# Recognition of a glutaredoxin domain by a nanobody

The target is a glutaredoxin domain-containing protein from Bacillaceae.

Target sequence: MKKNYGVTVFTMPHCPACINLKKWLIKENITFTEKDIIKDLKAQKEFEDLSLKYTPTIFIENGEETHKFIGAPIKELEKILLSESSSK

Starting nanobody, numbered sequentially along the chain: EVQLVESGGGLVQPGGSLRLSCAASDYDGSIKLMGWYRQAPGKGREFVAAIYFVNDPEYADSVKGRFTISRDNSKNTVYLQMNSLRAEDTAVYYCAAIRNWIGGRLYWGQGTQVTVSS

This is the structural model for those sequences.
Amino acid sequence: MKKNYGVTVFTMPHCPACINLKKWLIKENITFTEKDIIKDLKAQKEFEDLSLKYTPTIFIENGEETHKFIGAPIKELEKILLSESSSK
Amino acid sequence: EVQLVESGGGLVQPGGSLRLSCAASDYDGSIKLMGWYRQAPGKGREFVAAIYFVNDPEYADSVKGRFTISRDNSKNTVYLQMNSLRAEDTAVYYCAAIRNWIGGRLYWGQGTQVTVSS
């Protein structure tokens, strides 16, 4: 199930955790923006400016909060993206 | 620090071929990805091709089918075979590398000029 949120994922090619995360997001019909740090040099600059160290890194925004996760922590993502209330 | 040494640029006619090489030196074995970017006069630098250590390449749509990236796993050397060259391929070609398993900043070579001119 979907919630009212914005989802952004920093990725790179041939990253197994990135592939798994995207596969799960697609399966759950969650709309997301992919920022490929290899193919998109604007994404690479943003990645560096935010001092990020890992792909995948996922940001979830719901108008009040921003959640940041590293890797593909599906159970934690389910709690935010698929629960009935995520205003927390 | 990673140092990247590029070679193979030059002047070629449309429809011709060139092969670029890039070798990583002073490296400690942590390079995860190597690739090529290019910058035409008056334009931003753009992605061309990249390859992981295990030879799983990625290409920009504009070069797919014409360019082939390959890697010598024993020497951290990457090659770009450029076939069916067009005037639009004229640019400075930059080798790039990422050291970390988990992502990180790109390291850049100094670039090699490719000019496609009739």

However plausible they appear, all structures and binding effects described here are computed, not measured.

## The CDR loops and the target's His14, Ile38 and Tyr54

The first candidate carries p.Ile102Val in CDR3, which leaves predicted affinity about unchanged. Like isoleucine, valine rests against the target's Tyr54 and makes a backbone hydrogen bond with its Thr55, to which it adds another bond. The missing methyl group seems to matter little, and the starting design remains the incumbent, the best so far.

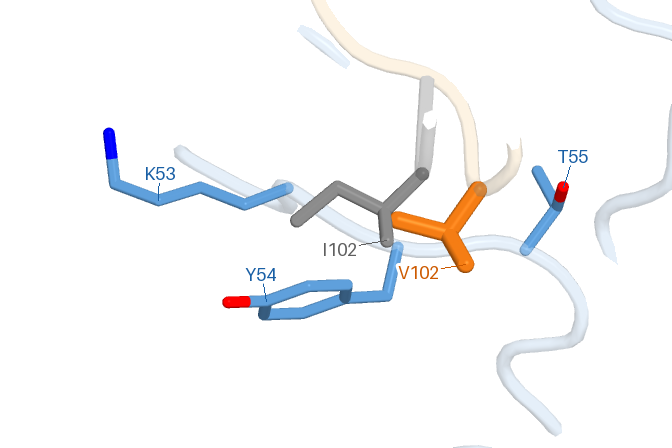
The site of p.Ile102Val with target Lys53, Tyr54 and Thr55, showing the old side chain in gray, the new one in orange and target residues in blue. Each close-up shows one of several predicted models, with close polar atoms joined by dashes; the text goes by what most predictions agree on, which may be fewer bonds.

Modelling indicates that p.Leu33Pro, p.Tyr52Asn and p.Leu106Ala together greatly weaken the interface. In the incumbent, Leu33 (CDR1), Tyr52 (CDR2) and Leu106 (CDR3) lie against the target's Ile38, His14 and Gln44, respectively. The candidate has no reliable pose. Each mutation removes packing surface, and proline also constrains the backbone, but their effects cannot be separated.

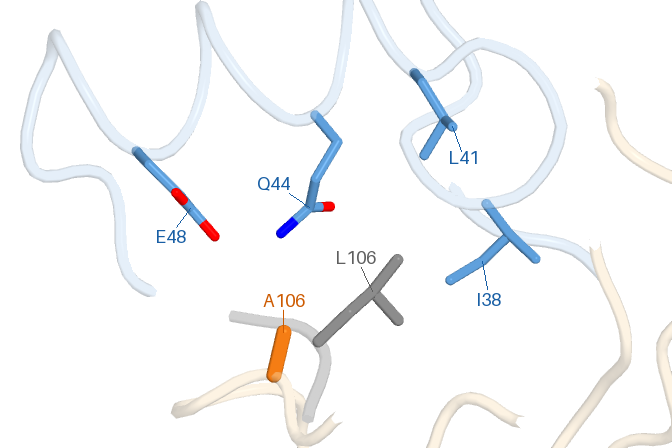
The p.Leu106Ala site, with the variant laid onto the earlier pose, beside target Ile38, Leu41, Gln44 and Glu48.

The p.Glu58Gly candidate is predicted to bind more weakly than the incumbent. Glu58 in CDR2 lies against the target's Pro13, His14 and Lys39, hydrogen bonding to the histidine and forming a salt bridge with the lysine. Glycine has no side chain for these tasks, which probably explains why no dependable pose emerges.

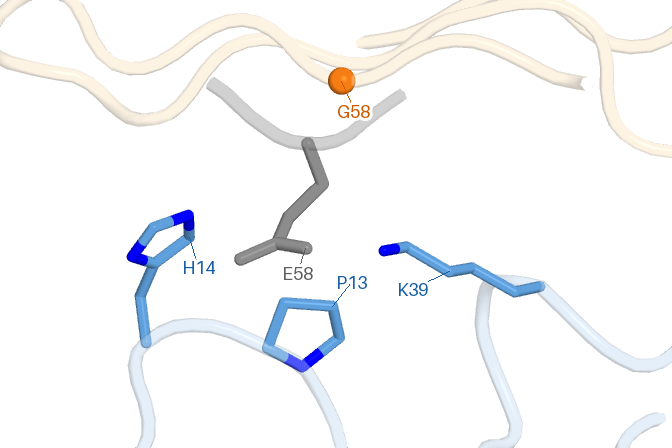
The p.Glu58Gly site with target Pro13, His14 and Lys39.

Combined, p.Tyr52Arg, p.Asp56Gly and p.Leu106Asn weaken predicted binding. The incumbent's Tyr52 and Asp56, both in CDR2, meet the target's His14, the aspartate through hydrogen bonds as well as packing. The candidate gives up that ring and that carboxylate, and puts a short amide opposite the target's Gln44. Its pose is uncertain, and no single mutation can be blamed.

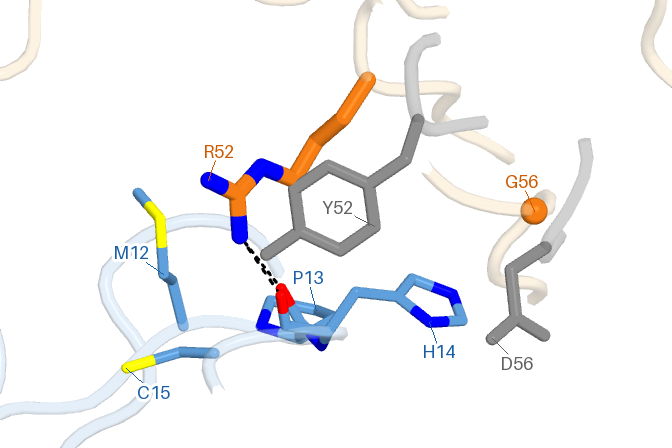
The p.Tyr52Arg and p.Asp56Gly sites with target Met12, Pro13, His14 and Cys15.

The computed effect of p.Leu33Asp is to lower affinity. Leucine meets the target's Ile38, hydrocarbon against hydrocarbon, whereas the aspartate candidate cannot be placed with confidence. A carboxylate here would plausibly lose water without gaining a polar partner.

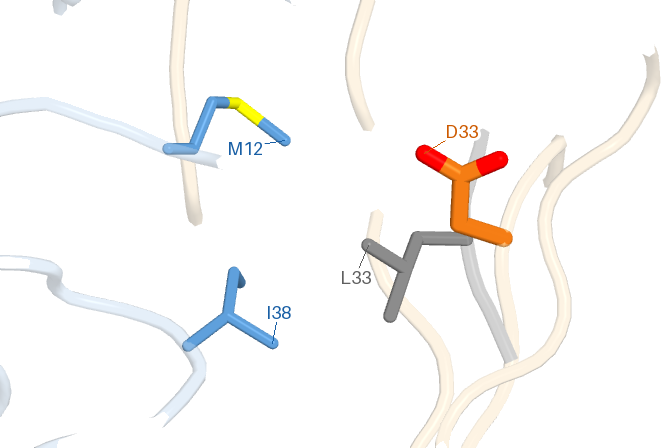
The p.Leu33Asp site with target Met12 and Ile38.

According to the model, p.Leu106Gln weakens the interface. Leu106 lies against the target's helical Gln44, and although an amide could in principle hydrogen bond with that residue, no settled pose results. The position appears to need nonpolar surface despite its polar neighbour.

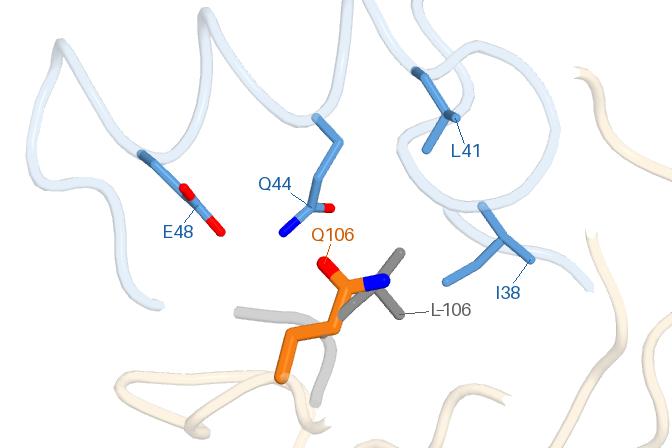
The p.Leu106Gln variant laid onto the earlier pose, with target Ile38, Leu41, Gln44 and Glu48.

For p.Lys32Trp in CDR1, predicted binding is weaker than the incumbent's. Lys32 makes no lasting contact with the target, and the tryptophan candidate has no trustworthy pose, so contacts do not explain the loss. The starting design is still the incumbent.

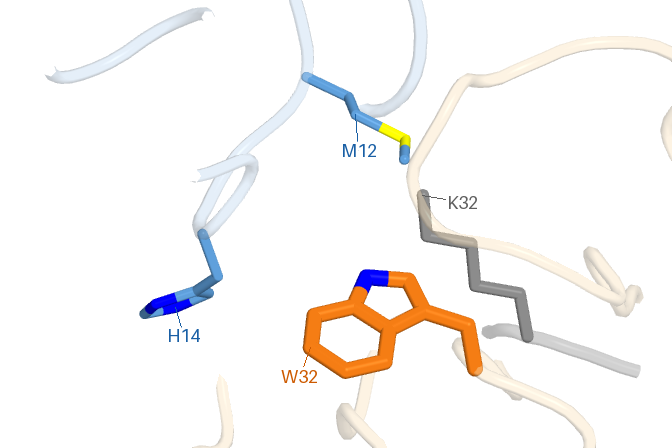
The p.Lys32Trp site with target Met12 and His14.

## CDR3, CDR2 and the surface from Met12 to Gln44

Together, p.Gly103Glu and p.Leu106Phe in CDR3 improve predicted binding, and this candidate becomes the incumbent. Phe106 keeps leucine's contact with the target's Gln44 and extends to its Ile37 and Ile38, nonpolar partners well suited to an aromatic ring. Glu103 only grazes the target's Met12 and Lys53, as glycine does, and now its Tyr54 too. Elsewhere, the binder's Trp101 gains packing against target Met12, His14 and Cys15, while its Trp108 leaves target Leu41. The ring is an attractive explanation, but neither mutation is tested alone.

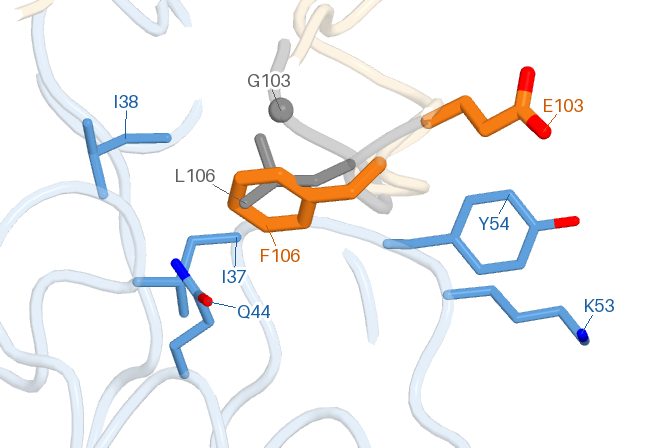
The p.Leu106Phe and p.Gly103Glu sites, with the old binder laid onto the new pose, beside target Ile37, Ile38, Gln44, Lys53 and Tyr54.

The combination of p.Tyr52Phe, p.Glu58Asp and p.Phe106Tyr lowers predicted affinity. In the incumbent, Tyr52 covers the target's Pro13 and His14, Glu58 pairs with its Lys39, and Phe106 meets its Ile37, Ile38 and Gln44. The candidate has no reliable pose. A shorter acid might strain the salt bridge and either hydroxyl change might alter packing, but the causes remain entangled.

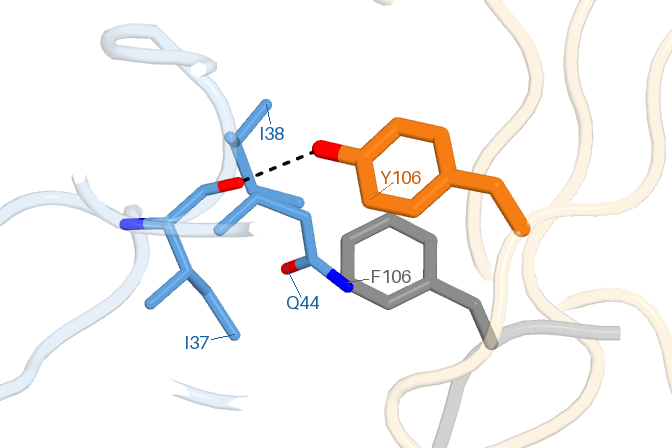
The p.Phe106Tyr site with target Ile37, Ile38 and Gln44.

Modelling finds that p.Asp56Lys weakens the interface. Lysine still lies against the target's His14 but loses aspartate's hydrogen bond to it. A carboxylate can accept a bond from histidine whereas a protonated amine cannot, so the lost bond or the reversed charge may be responsible.

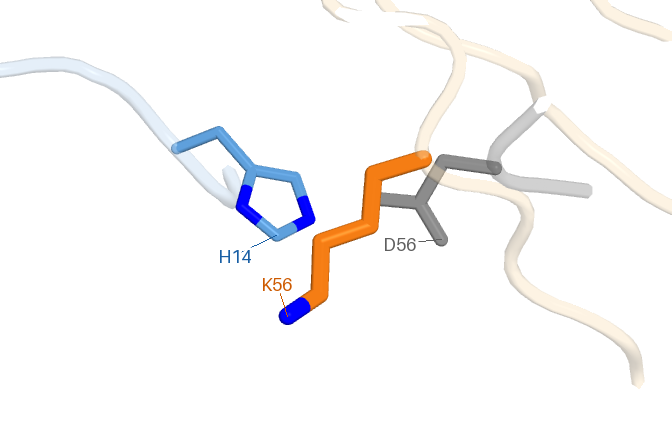
The p.Asp56Lys site with target His14.

With p.Phe106Trp, computed binding falls below that of the incumbent. The phenyl ring's fit against the target's Ile37, Ile38 and Gln44 gives way to an uncertain pose. Indole is larger and carries a polar NH, and either feature may suit this site poorly.

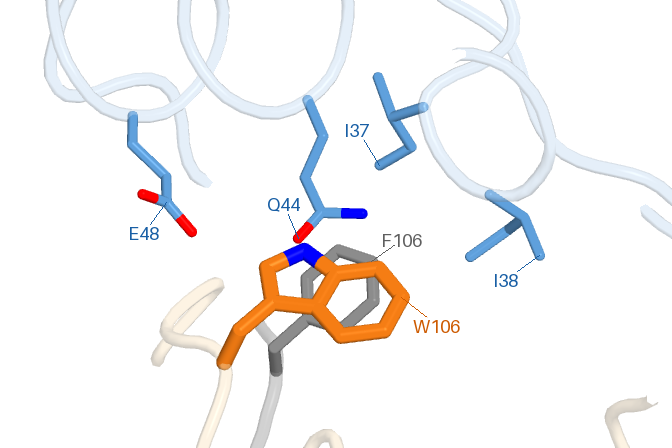
The p.Phe106Trp site with target Ile37, Ile38, Gln44 and Glu48.

The mutation p.Trp101Ile weakens predicted binding. In CDR3, Trp101 spreads across the target's Met12 to Pro16 and makes a backbone hydrogen bond to its Thr55, while isoleucine rests only on target Tyr54. The pose shifts: the binder's Glu58 gains packing on target Pro13 and a bond to His14, but Asp56 loses its bond to that histidine and Ile98 leaves target Met12. The new contacts apparently do not repay the losses.

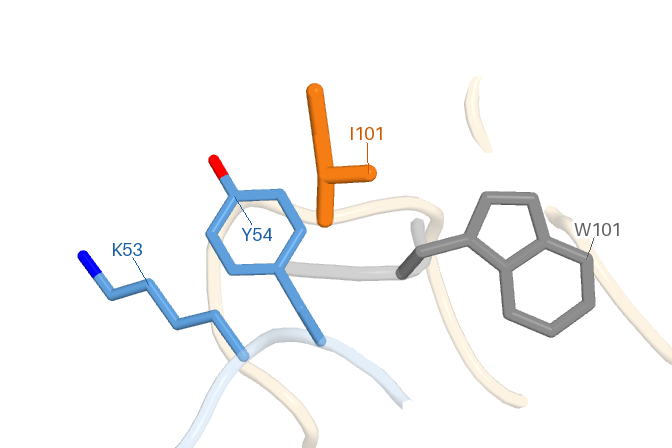
The p.Trp101Ile site, with the old binder laid onto the new pose, beside target Lys53 and Tyr54.

On its own, p.Phe106Tyr sharply lowers predicted affinity. No dependable pose replaces phenylalanine's contacts with the target's Ile37, Ile38 and Gln44. The only addition is a hydroxyl, which may crowd the isoleucines or lack a partner among them. Why the earlier triple mutant containing it suffers less is unexplained.

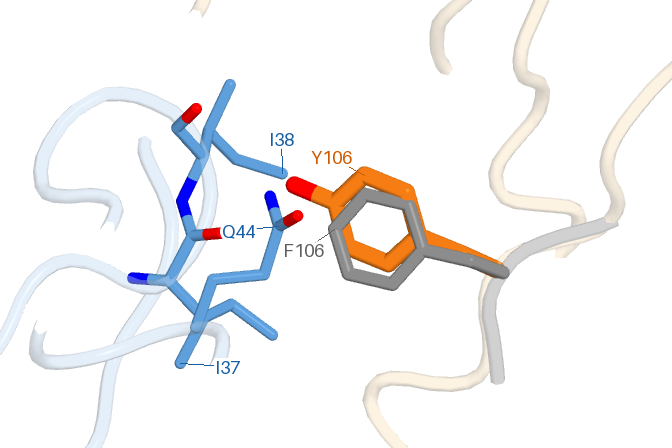
The p.Phe106Tyr variant laid onto the earlier pose, with target Ile37, Ile38 and Gln44.

## The middle of CDR3 and the neighbouring loops

The model indicates that p.Ile102Glu strengthens the interface, making this candidate the incumbent. Isoleucine's packing against the target's Tyr54 disappears, and Glu102 makes a backbone hydrogen bond with its Thr55, a bond the previous incumbent lacks. No salt bridge appears. Given that valine is also tolerated, backbone placement may count for more here than nonpolar bulk.

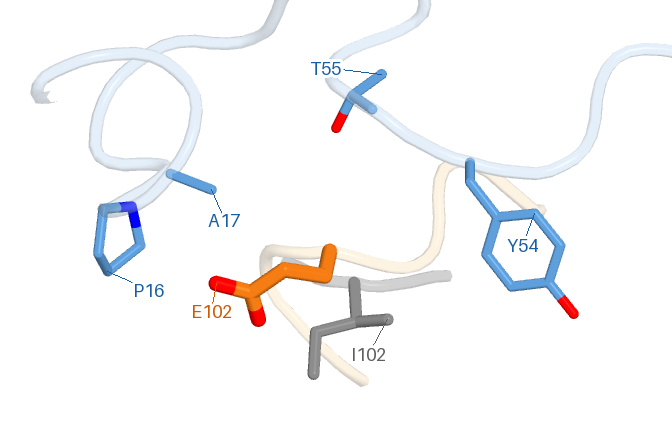
The p.Ile102Glu site with target Pro16, Ala17, Tyr54 and Thr55.

The candidate with p.Leu33Ile, p.Gly104Tyr and p.Arg105Leu is predicted to bind more weakly than the incumbent. In CDR3, Tyr104 keeps glycine's backbone bond with the target's Lys53, packs against its Met12, Ile37, Phe47 and Lys53, and hydrogen bonds to its Glu48. However, Ile33 only brushes target Met12 and Ile38, and Leu105 loses arginine's faint contact with target Lys53.

The binder's Glu58 gains target Pro13, and Glu102 trades its backbone bond with target Thr55 for one to Tyr54. The binder's Arg45 loses a bond to target Gln44, and Phe106 leaves target Ile37. Added contacts can evidently come at the expense of existing ones, though the responsible mutation is unknown.

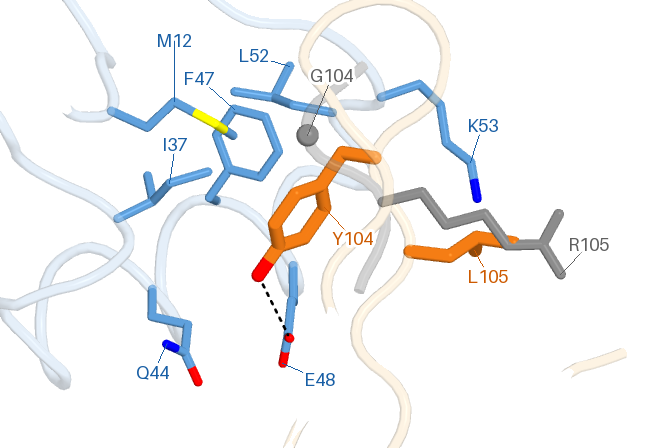
The p.Gly104Tyr and p.Arg105Leu sites with target Met12, Ile37, Gln44, Phe47, Glu48, Leu52 and Lys53.

The mutation p.Leu33Val improves predicted binding and is carried forward. Leucine presses against the target's Ile38, whereas valine only skims Ile38 and Met12, so direct contacts do not explain the gain. A smaller side chain that stays nonpolar, unlike aspartate, may let its neighbours settle better.

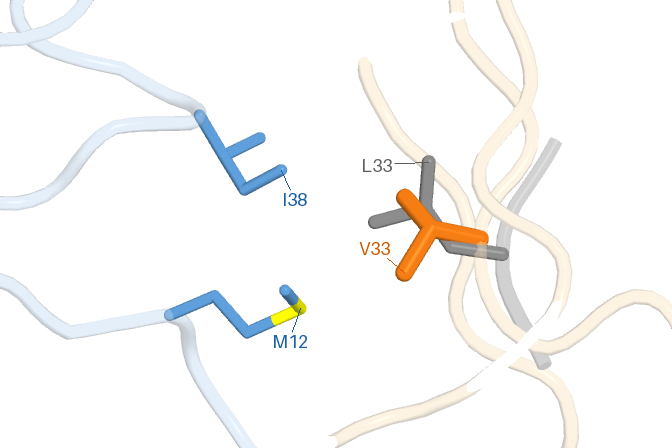
The p.Leu33Val site with target Met12 and Ile38.

Jointly, p.Tyr52Phe, p.Pro57Thr and p.Trp101Leu raise predicted affinity, and all pass into the incumbent. Phe52 keeps the target's Pro13 and His14 and adds its Ile38, a natural partner for a ring without a hydroxyl. Thr57 in CDR2 brushes target His14, where proline has no steady contact. Leu101 rests on target Tyr54, giving up tryptophan's packing on His14, Cys15 and Pro16 and its backbone bond to Thr55.

The binder's Glu58 gains packing on target Pro13 and His14 and a hydrogen bond to the latter. Meanwhile Asp56 loses its bond to that histidine, and Gly104 its backbone bond with target Lys53. A partly similar rearrangement accompanies the unfavourable p.Trp101Ile, so the gain cannot be credited to shrinking residue 101, or to any one mutation.

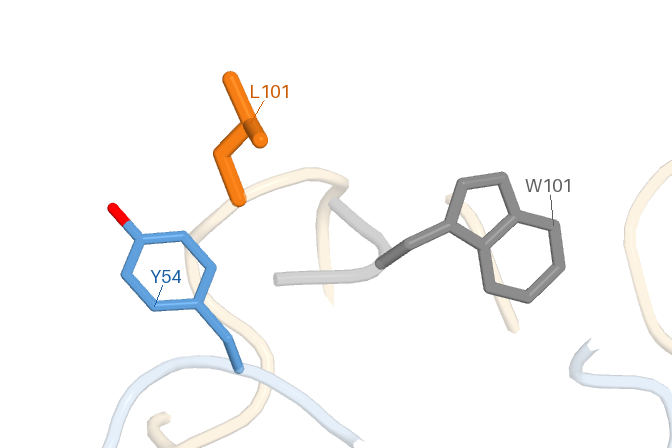
The p.Trp101Leu site, with the old binder laid onto the new pose, beside target Tyr54.

Modelling indicates that p.Glu58Arg, p.Leu101Val and p.Gly104Ala together severely weaken the interface. Arg58 retains only the target's Pro13, losing His14 and the salt bridge to Lys39, whose charge it now shares. Val101 no longer reaches target Tyr54. Ala104 turns glycine's glancing contacts into packing on target Phe47 and a backbone bond with Lys53.

The pose shifts, and although the binder's Tyr37 gains a bond to target Gln44, its Glu103 loses packing on target Met12 and bonds to the backbone of Lys53 and Thr55. Charge reversal is a plausible contributor, but is not isolated.

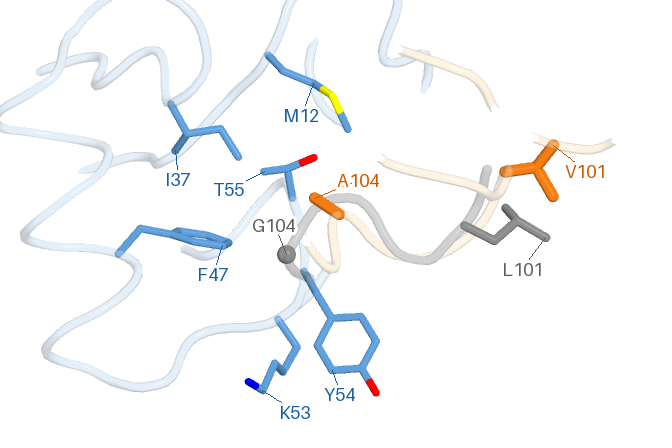
The p.Gly104Ala and p.Leu101Val sites, with the old binder laid onto the new pose, beside target Met12, Ile37, Phe47, Lys53, Tyr54 and Thr55.

## The interface as a whole

The best design carries p.Leu33Val, p.Tyr52Phe, p.Pro57Thr, p.Trp101Leu, p.Ile102Glu, p.Gly103Glu and p.Leu106Phe. It is predicted to bind far better than the starting nanobody, with a confidently modelled interface.

Final sequence: EVQLVESGGGLVQPGGSLRLSCAASDYDGSIKVMGWYRQAPGKGREFVAAIFFVNDTEYADSVKGRFTISRDNSKNTVYLQMNSLRAEDTAVYYCAAIRNLEEGRFYWGQGTQVTVSS

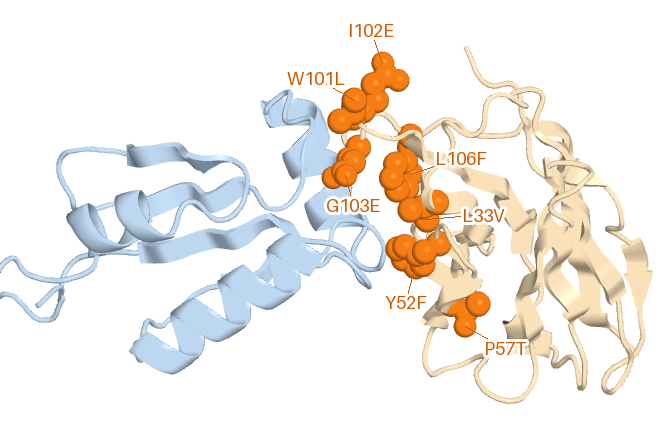
The whole final complex, with the target in pale blue, the binder in pale orange and side chains that differ from the start as orange spheres.

The predictions favour a largely nonpolar surface around the target's Ile38. The binder's Phe52 and Phe106 meet it, as does framework Phe47, while framework Tyr37 bonds to its backbone and joins Arg45 against target Leu41. These framework residues are never varied. Phenylalanine is the preferred side chain at 106, and a small nonpolar one at 33.

Near the target's His14 and Lys39, the models favour acids: Glu58 for its hydrogen bond and salt bridge, and aspartate over lysine at 56. In CDR3, Ile98 covers target Met12 and Leu101 meets target Tyr54. Glu103 touches both and hydrogen bonds with target Lys53 and Thr55, while glutamate is favoured at 102 even without a steady final contact.

The predictions argue against glutamine, tyrosine or tryptophan at binder position 106, aspartate at 33, tryptophan at 32, isoleucine as a lone replacement for Trp101, and loss of the carboxylate at 56 or 58.